Interviewer: The target is nitrate reductase from the Terrabacteria group, possibly a single domain of it.

Target sequence: MIVNPGGSSNPENAGRIREIKQWVSEKLSLSDETTVMVTELRCTEPGCPPLETVIAIMEPEKPLQQHKIHKPVVEVEIEDILDIAGERTPGD

Starting nanobody, numbered sequentially: QVQLQESGGGLVQPGGSLRLSCAASGSISRYIFLGWYRQPPGKQREWVATIAHNDDTAYADSVKGRFAISRDNAKNTVYLQMNDLKPEDTAVYYCNASDLKDESWGQGTQVTVSS

Predicted structure:
Amino acid sequence: MIVNPGGSSNPENAGRIREIKQWVSEKLSLSDETTVMVTELRCTEPGCPPLETVIAIMEPEKPLQQHKIHKPVVEVEIEDILDIAGERTPGD
Amino acid sequence: QVQLQESGGGLVQPGGSLRLSCAASGSISRYIFLGWYRQPPGKQREWVATIAHNDDTAYADSVKGRFAISRDNAKNTVYLQMNDLKPEDTAVYYCNASDLKDESWGQGTQVTVSS
């Protein structure tokens, strides 16, 4: 589901996005050739959190990996990243 | 689910340029990620470039500074501008549109860089 964008004009997000990318790279032990994108989606459906974070991981010769966190970017914590690492590493 | 059709591939000399187009059968503004992938001869498909719904872009290291991804939501089209092409850029190029649950792929367009 695609919602209206809300993240690119929020300077508070830029600092947190860098922090999340660093956490993702470190905790998932990603290579220097891996690219991480972090974006924020606005959800307009009833009962949906207003903002959600999507992390995309682009590794050479692997399919795009996407993970959704049901929090706005500024509320994402390292524990959320560790949950992604647990999901990815044991089944990778 | 949107249907994707690539065009603009062809034979080009090293150092040349091509612009690939990916026409969608419906709105592309609703996808989280739009991207280009390529499959070189005898190799696995590899990621090339991605544009997010907020127009943030990312590129594989091998194409940074040479390739530019863009989109035109009014025309439901994604583009890949490829400059300073090298023989190692030879591949079938695929367009991709992705949300978290579903993705769509085009049929591919051949790019050949050879003298």
């Amino acid at each position: 589901m695609i919602v209206n964008p809300g993240g690119s004009s929020n300077p508070e997000n830029a600092g947190r996005i860098r922090e999340i990318k660093q956490w993702v790279s470190e905790k998932l032990s990603l290579s220097d050739e891996t690219t991480v994108m972090v974006t924020e989606l606005r959800c307009t459906e009833p009962g949906c959190p207003p903002l959600e974070t999507v992390i995309a991981i682009m590794e050479p010769e692997k399919p795009l990996q996407q993970h959704k966190i049901h929090k706005p970017v500024v509320e994402v914590e390292i524990e959320d990243i560790l949950d992604i690492a647990g999901e990815r590493t044991p089944g990778d | 689910q949107v249907q994707l059709q690539e065009s603009g591939g062809g034979l080009v000399q090293p150092g040349g340029s091509l612009r690939l187009s990916c026409a969608a059968s419906g709105s592309i503004s609703r996808y989280i990620f739009l991207g280009w992938y390529r499959q070189p001869p005898g190799k696995q498909r590899e990621w090339v470039a991605t544009i997010a719904h907020n127009d943030d872009t990312a590129y594989a290291d091998s194409v940074k500074g040479r390739f530019a991804i863009s989109r035109d939501n009014a025309k439901n089209t994604v583009y890949l501008q490829m400059n300073d092409l090298k023989p190692e850029d030879t591949a079938v190029y695929y367009c991709n549109a992705s949300d978290l649950k579903d993705e769509s792929w085009g049929q591919g367009t051949q790019v050949t860089v050879s003298s």

Designer: All structures and outcomes here come from computation, not measurement.

Interviewer: The first round is L100I, in the binder's CDR3. Does this variant hold the target more tightly?

Designer: Seemingly not; its predicted grip stays similar. Isoleucine meets the target's Val54, Gln66 and Lys68 just as leucine does, so either branching appears to fit. The starting design remains the reference.

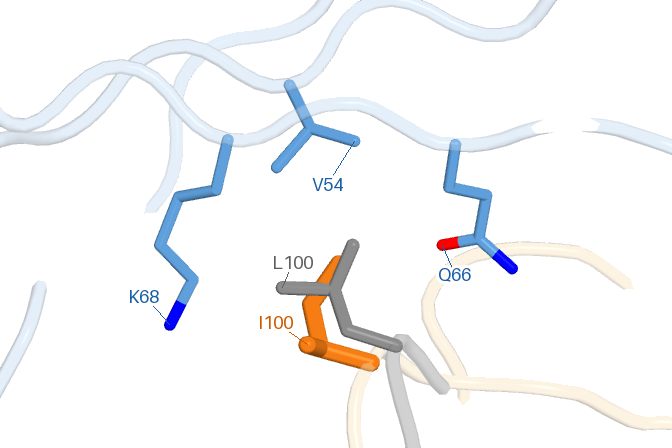
L100I beside the target's Val54, Gln66 and Lys68, with the old side chain gray, the new one orange and target residues blue. Throughout, dashed lines are the polar contacts of just the one model drawn; a bond that most other predictions lack is treated as absent in the text.

Interviewer: Categorise S98D, also in CDR3: affinity-enhancing, affinity-reducing or affinity-neutral?

Designer: Strongly affinity-reducing, by prediction. Ser98 hydrogen-bonds to the target's Gln66, but with aspartate no reliable complex emerges. A charge may be costly so near the target's Leu64.

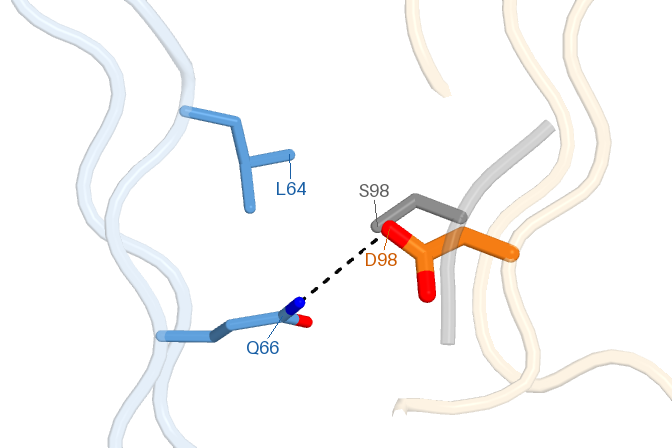
S98D with the target's Leu64 and Gln66.

Interviewer: If we swap in F33I, in CDR1, does the binder hold on differently?

Designer: Yes, it is predicted to lose much of its hold. The Phe33 ring lies against the target's Thr39, Val54, Ala56, Leu64 and Gln66. Isoleucine, probably too small to span that largely hydrophobic patch, leaves the binder's placement uncertain.

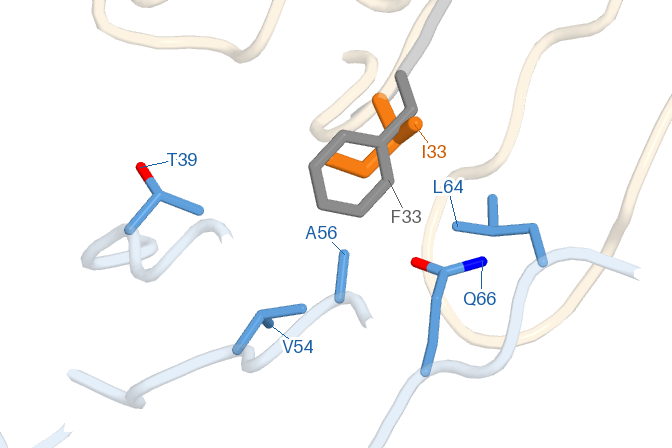
F33I with the target's Thr39, Val54, Ala56, Leu64 and Gln66.

Interviewer: Does H53F, in CDR2, tighten the grip?

Designer: Seemingly not; the modelled grip loosens. Phenylalanine keeps histidine's contacts with the target's Thr39 and Leu41 and adds Pro5, but cannot hydrogen-bond to Thr39. That bond appears worth more than the extra contact.

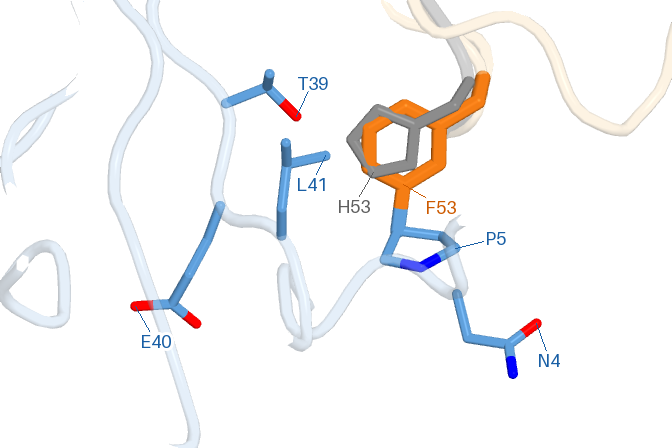
H53F with the target's Pro5, Thr39 and Leu41.

Interviewer: How would you categorise S29R, Y31F and F33L in CDR1, together with D56R in CDR2?

Designer: Sharply affinity-reducing in the prediction, with no dependable binding arrangement. In the reference, Ser29 and Tyr31 make no lasting contact, while Asp56 rests against the target's Met37. Losing the Phe33 ring is a plausible cause, but this round cannot separate the substitutions.

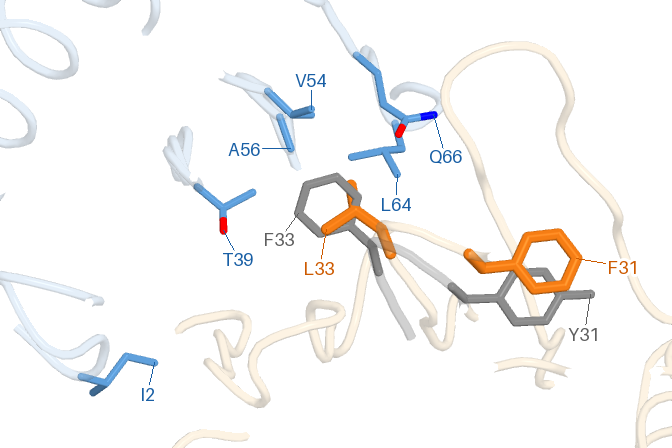
F33L and Y31F with target residues including Thr39, Val54 and Leu64.

Interviewer: Do I32L, H53F, A58G and K101G, spread across the CDRs, alter the hold?

Designer: Yes, the predicted hold is far weaker, and the complex becomes uncertain. Originally Ile32 touches the target's Leu41 and Val54, Ala58 touches Met37, and Lys101 has no steady partner. H53F alone costs less, so the others probably add to the damage.

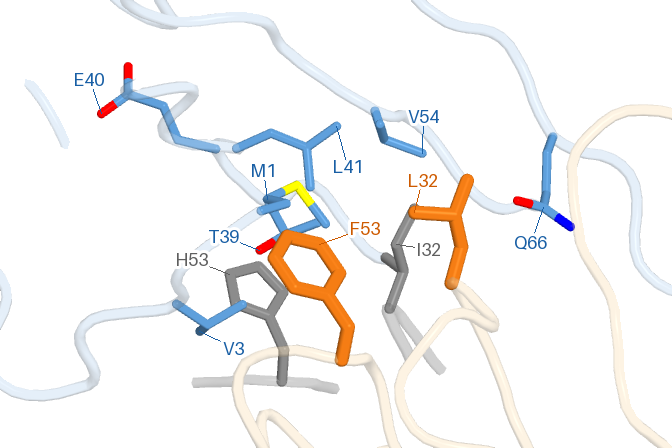
H53F and I32L with target residues including Thr39, Leu41 and Val54.

Interviewer: Does the F33T variant bind more tightly?

Designer: Seemingly not; its computed grip loosens greatly, and it finds no convincing position. Small, polar threonine presumably leaves much of the patch under the ring uncovered.

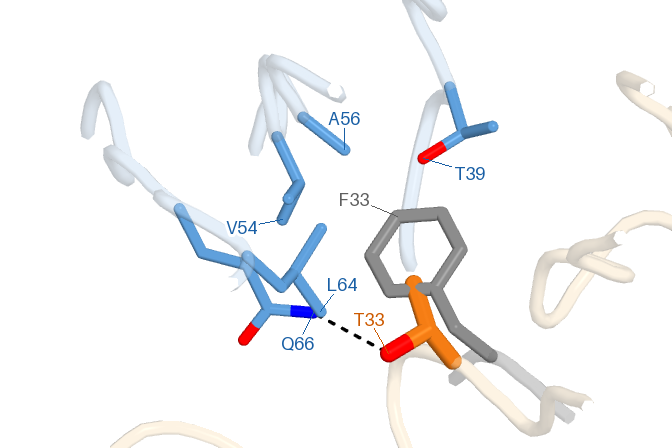
F33T with the target's Thr39, Val54, Ala56, Leu64 and Gln66.

Interviewer: Which category fits E103S, in CDR3?

Designer: Affinity-enhancing, as modelled, so it becomes the reference. Neither side chain steadily touches the target. Elsewhere, the binder's framework Tyr37 gains a hydrogen bond to the backbone of the target's Leu64, while Ile32 leaves the target's Val54. The effect looks indirect.

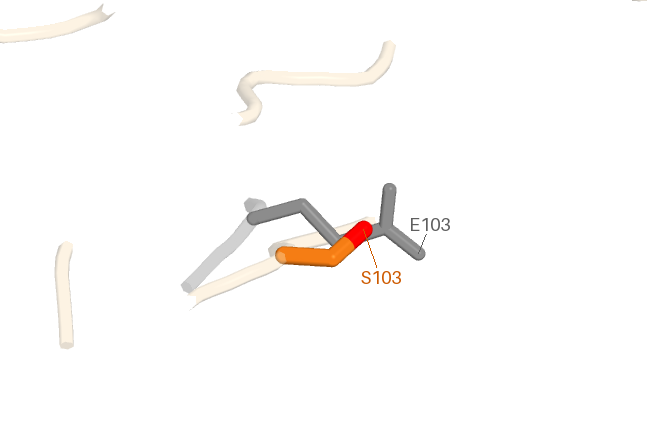
E103S, with no target residue close enough to draw.

Interviewer: With N54L, in CDR2, does the hold change?

Designer: Yes, it is predicted to weaken greatly. Asparagine grazes the target's Thr39, and leucine grazes Thr39 and Glu40. Although Ile32 regains its lost contact, the binder's Tyr37, Trp47 and His53 lose hydrogen bonds to the target's Leu64, Pro60 and Thr39, respectively. In this setting, leucine may shift how the binder sits.

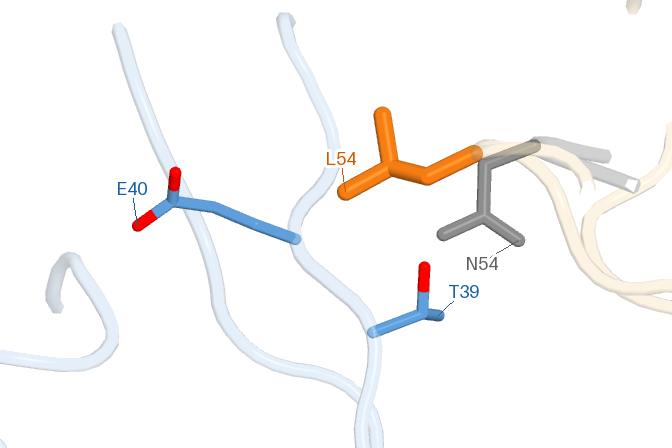
N54L with the target's Thr39 and Glu40.

Interviewer: Does D102E, in CDR3, give a tighter hold?

Designer: Seemingly not; the expected grip stays similar. Both side chains are acidic, and neither keeps contact with the target. Asp102 stays.

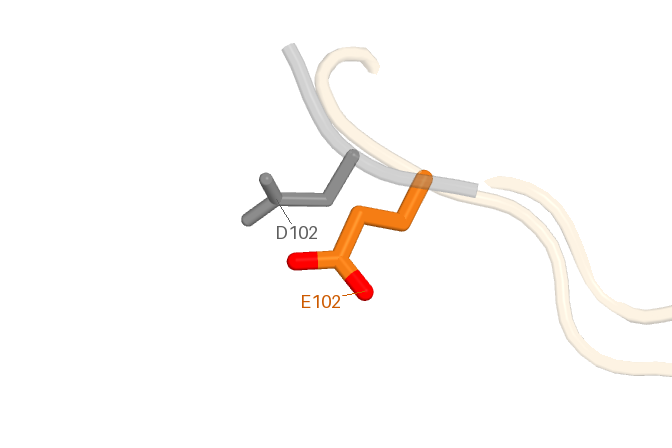
D102E, with no target residue near enough to show.

Interviewer: Categorise F33I, now in the reference carrying Ser103.

Designer: Again strongly affinity-reducing by prediction. The ring's contacts with the target's Val54, Ala56, Leu64 and Gln66 give way to an unresolved complex. Ser103 does not compensate.

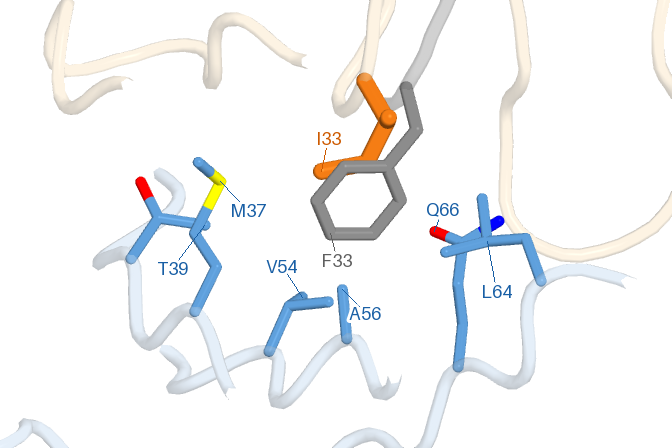
F33I with target residues including Val54, Ala56, Leu64 and Gln66.

Interviewer: If we combine A52D, N54L and T57V in CDR2 with D99S in CDR3, is the hold different?

Designer: Yes, it is predicted to hold better, and all are carried into the new reference. Where alanine only brushes the target's Met37, Asp52 sits against Met37 and Thr39. Leu54 now reaches the target's Gly6. Val57 skims Met37 as threonine does, and Ser99 keeps the backbone hydrogen bond to the target's Gln66.

The binder's Asp56 also gains hydrogen bonds to the target's Ser8, and its Gln44 meets the target's Glu61, though Trp47 loses its backbone bond. No single substitution can take the credit, but leucine's effect at position 54 apparently depends on the accompanying changes.

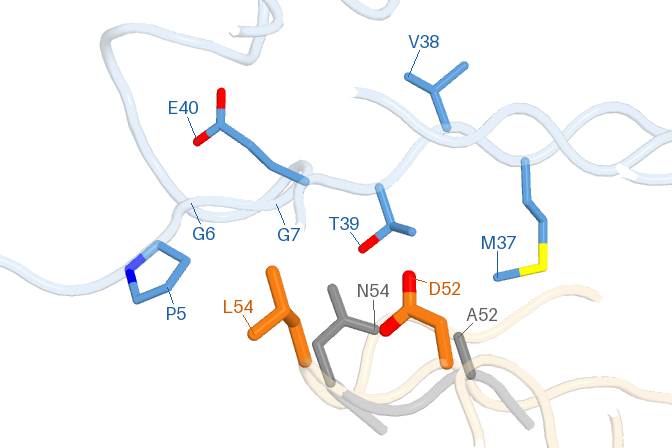
N54L and A52D with target residues including Gly6, Met37 and Thr39.

Interviewer: Do F33I, T50V, D52Q and S99H together strengthen the grip?

Designer: Seemingly not; the predicted grip loosens greatly. Ile33 retains only the target's Ala56 and Leu64. In CDR2, Val50 has a fainter contact with the target's Met37 than threonine, and Gln52 keeps Met37 but loses Thr39. His99 gives up the backbone bond to the target's Gln66, which the binder's Leu100 takes over, and His53 loses its bond to Thr39. F33I is suspect, but not isolated here.

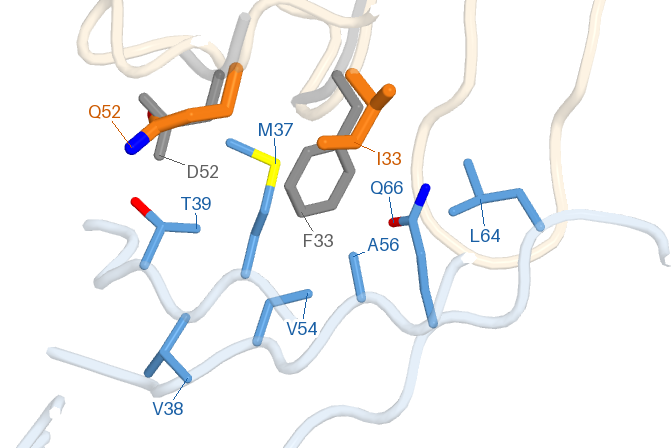
F33I and D52Q with target residues including Met37, Thr39, Ala56 and Leu64.

Interviewer: Where does L54I fall?

Designer: Affinity-reducing, as computed. Leucine nestles against the target's Gly6, whereas isoleucine only skims Ser9 and Thr39. Branching nearer the backbone may fit that target loop less well.

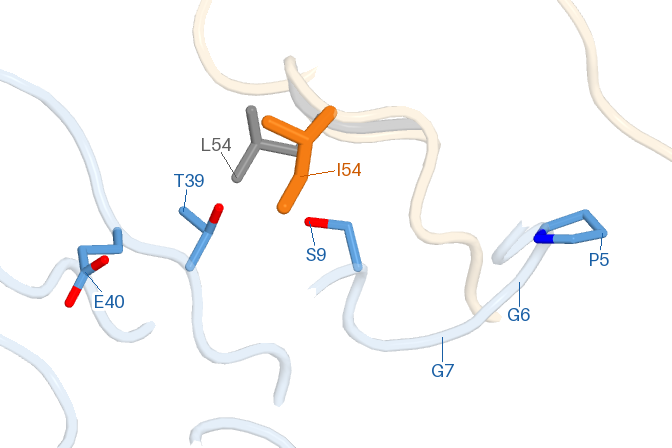
L54I with target residues including Gly6, Ser9 and Thr39.

Interviewer: Does swapping in F33M, T50R, Y59D and S98D affect the hold?

Designer: Yes, the predicted loss is large, with no trustworthy complex. The Phe33 ring goes, and charged residues replace Thr50 beside the target's Met37, CDR2's Tyr59 near its Thr35, and Ser98 at its Gln66. S98D is damaging alone in the starting design, but the blame here cannot be apportioned.

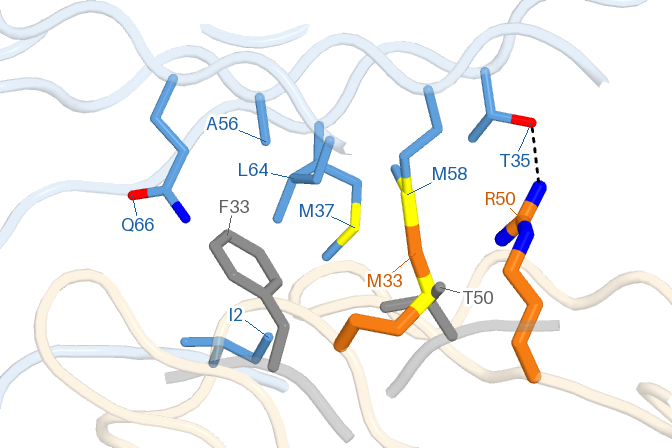
F33M and T50R with target residues including Met37, Ala56 and Leu64.

Interviewer: Does the S98V variant hold more tightly?

Designer: Seemingly yes, in the prediction, making it the reference. Valine trades serine's hydrogen bond to the target's Gln66 for light contact with Leu64 and Gln66. The binder's Trp47 recovers its backbone bond to the target's Pro60, although Phe33 leaves Gln66, Gln44 leaves Glu61, and Asp56 loses its bond to the Ser8 backbone. Given aspartate's result, this site seems to need a small, uncharged residue more than a hydrogen bond.

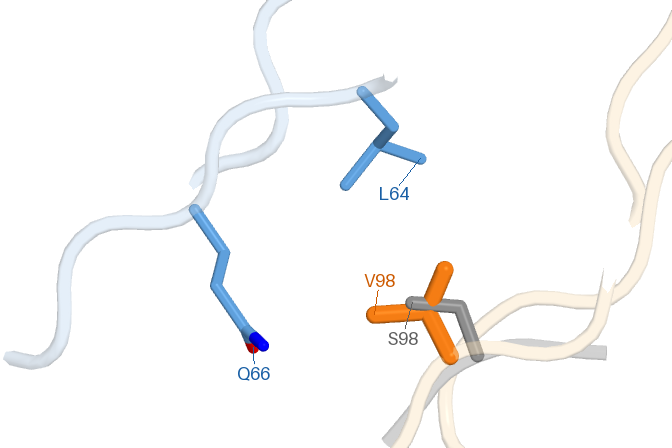
S98V with the target's Leu64 and Gln66.

Interviewer: How do you classify F33L on its own?

Designer: Heavily affinity-reducing, as predicted. Phenylalanine covers the target's Thr39, Val54, Ala56 and Leu64, while leucine yields no settled complex. Hydrophobicity alone seems insufficient without the broad, flat ring.

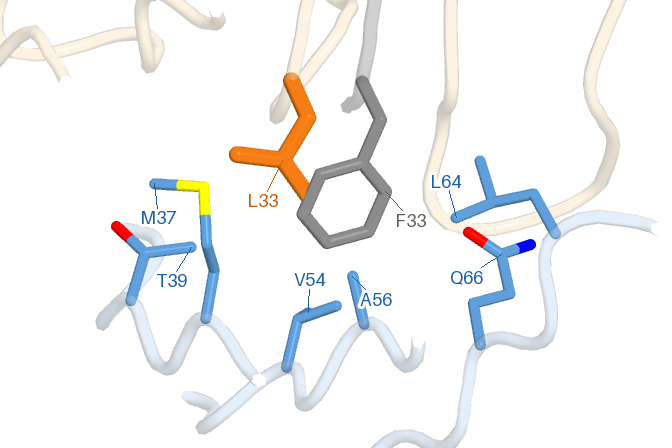
F33L with target residues including Thr39, Val54, Ala56 and Leu64.

Interviewer: If we revert with D52A, does the binder hold on differently?

Designer: Yes, it is expected to lose much of its hold. In this reference, Asp52 presses against the target's Met37 and Thr39 and hydrogen-bonds to Thr39. Alanine scarcely reaches either, and the binder's His53 loses its own bond to Thr39. Aspartate probably both anchors CDR2 and positions its neighbour.

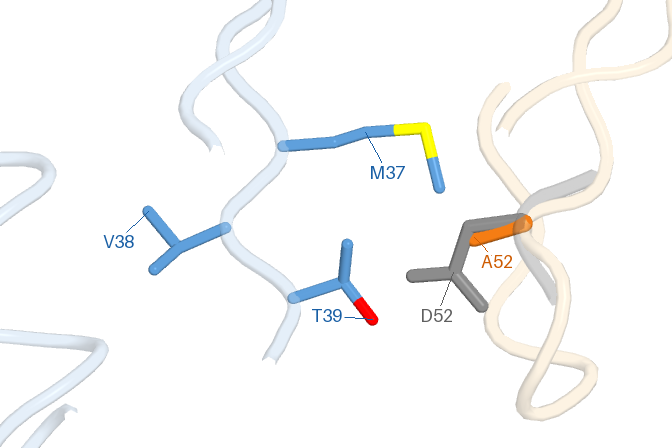
D52A with the target's Met37, Val38 and Thr39.

Interviewer: Which design is best overall?

Designer: The one carrying A52D, N54L, T57V, S98V, D99S and E103S. It is predicted to bind far better than the start, with a confidently modelled interface.

Final sequence: QVQLQESGGGLVQPGGSLRLSCAASGSISRYIFLGWYRQPPGKQREWVATIDHLDDVAYADSVKGRFAISRDNAKNTVYLQMNDLKPEDTAVYYCNAVSLKDSSWGQGTQVTVSS

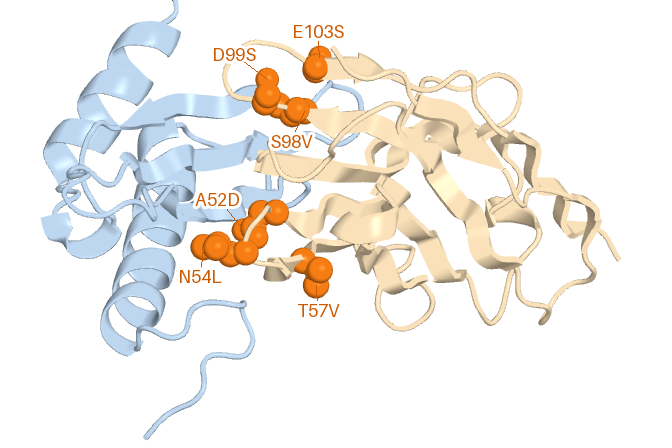
The whole final complex, with the target pale blue, the binder pale orange and side chains differing from the start as orange spheres.

Interviewer: What does this target want from a binder?

Designer: The predictions favor an aromatic Phe33 over the target's Thr39, Val54, Ala56 and Leu64, with hydrogen-bonding Asp52 and His53 at Thr39. They prefer valine at binder position 98 and serine at 103, and leucine over isoleucine at 54 in the remodelled CDR2.

Around that core, the binder's Thr50 and Ala58 flank the target's Met37, while Ile32 and Leu100 meet its Leu41. The binder's Tyr37, Trp47 and Ser99 hydrogen-bond to the target's Leu64, Pro60 and Gln66, though these contacts are not all tested individually.

The predictions argue against smaller side chains at binder position 33, alanine at 52 in the final design, phenylalanine at 53, aspartate at 98, and introducing Leu54 alone.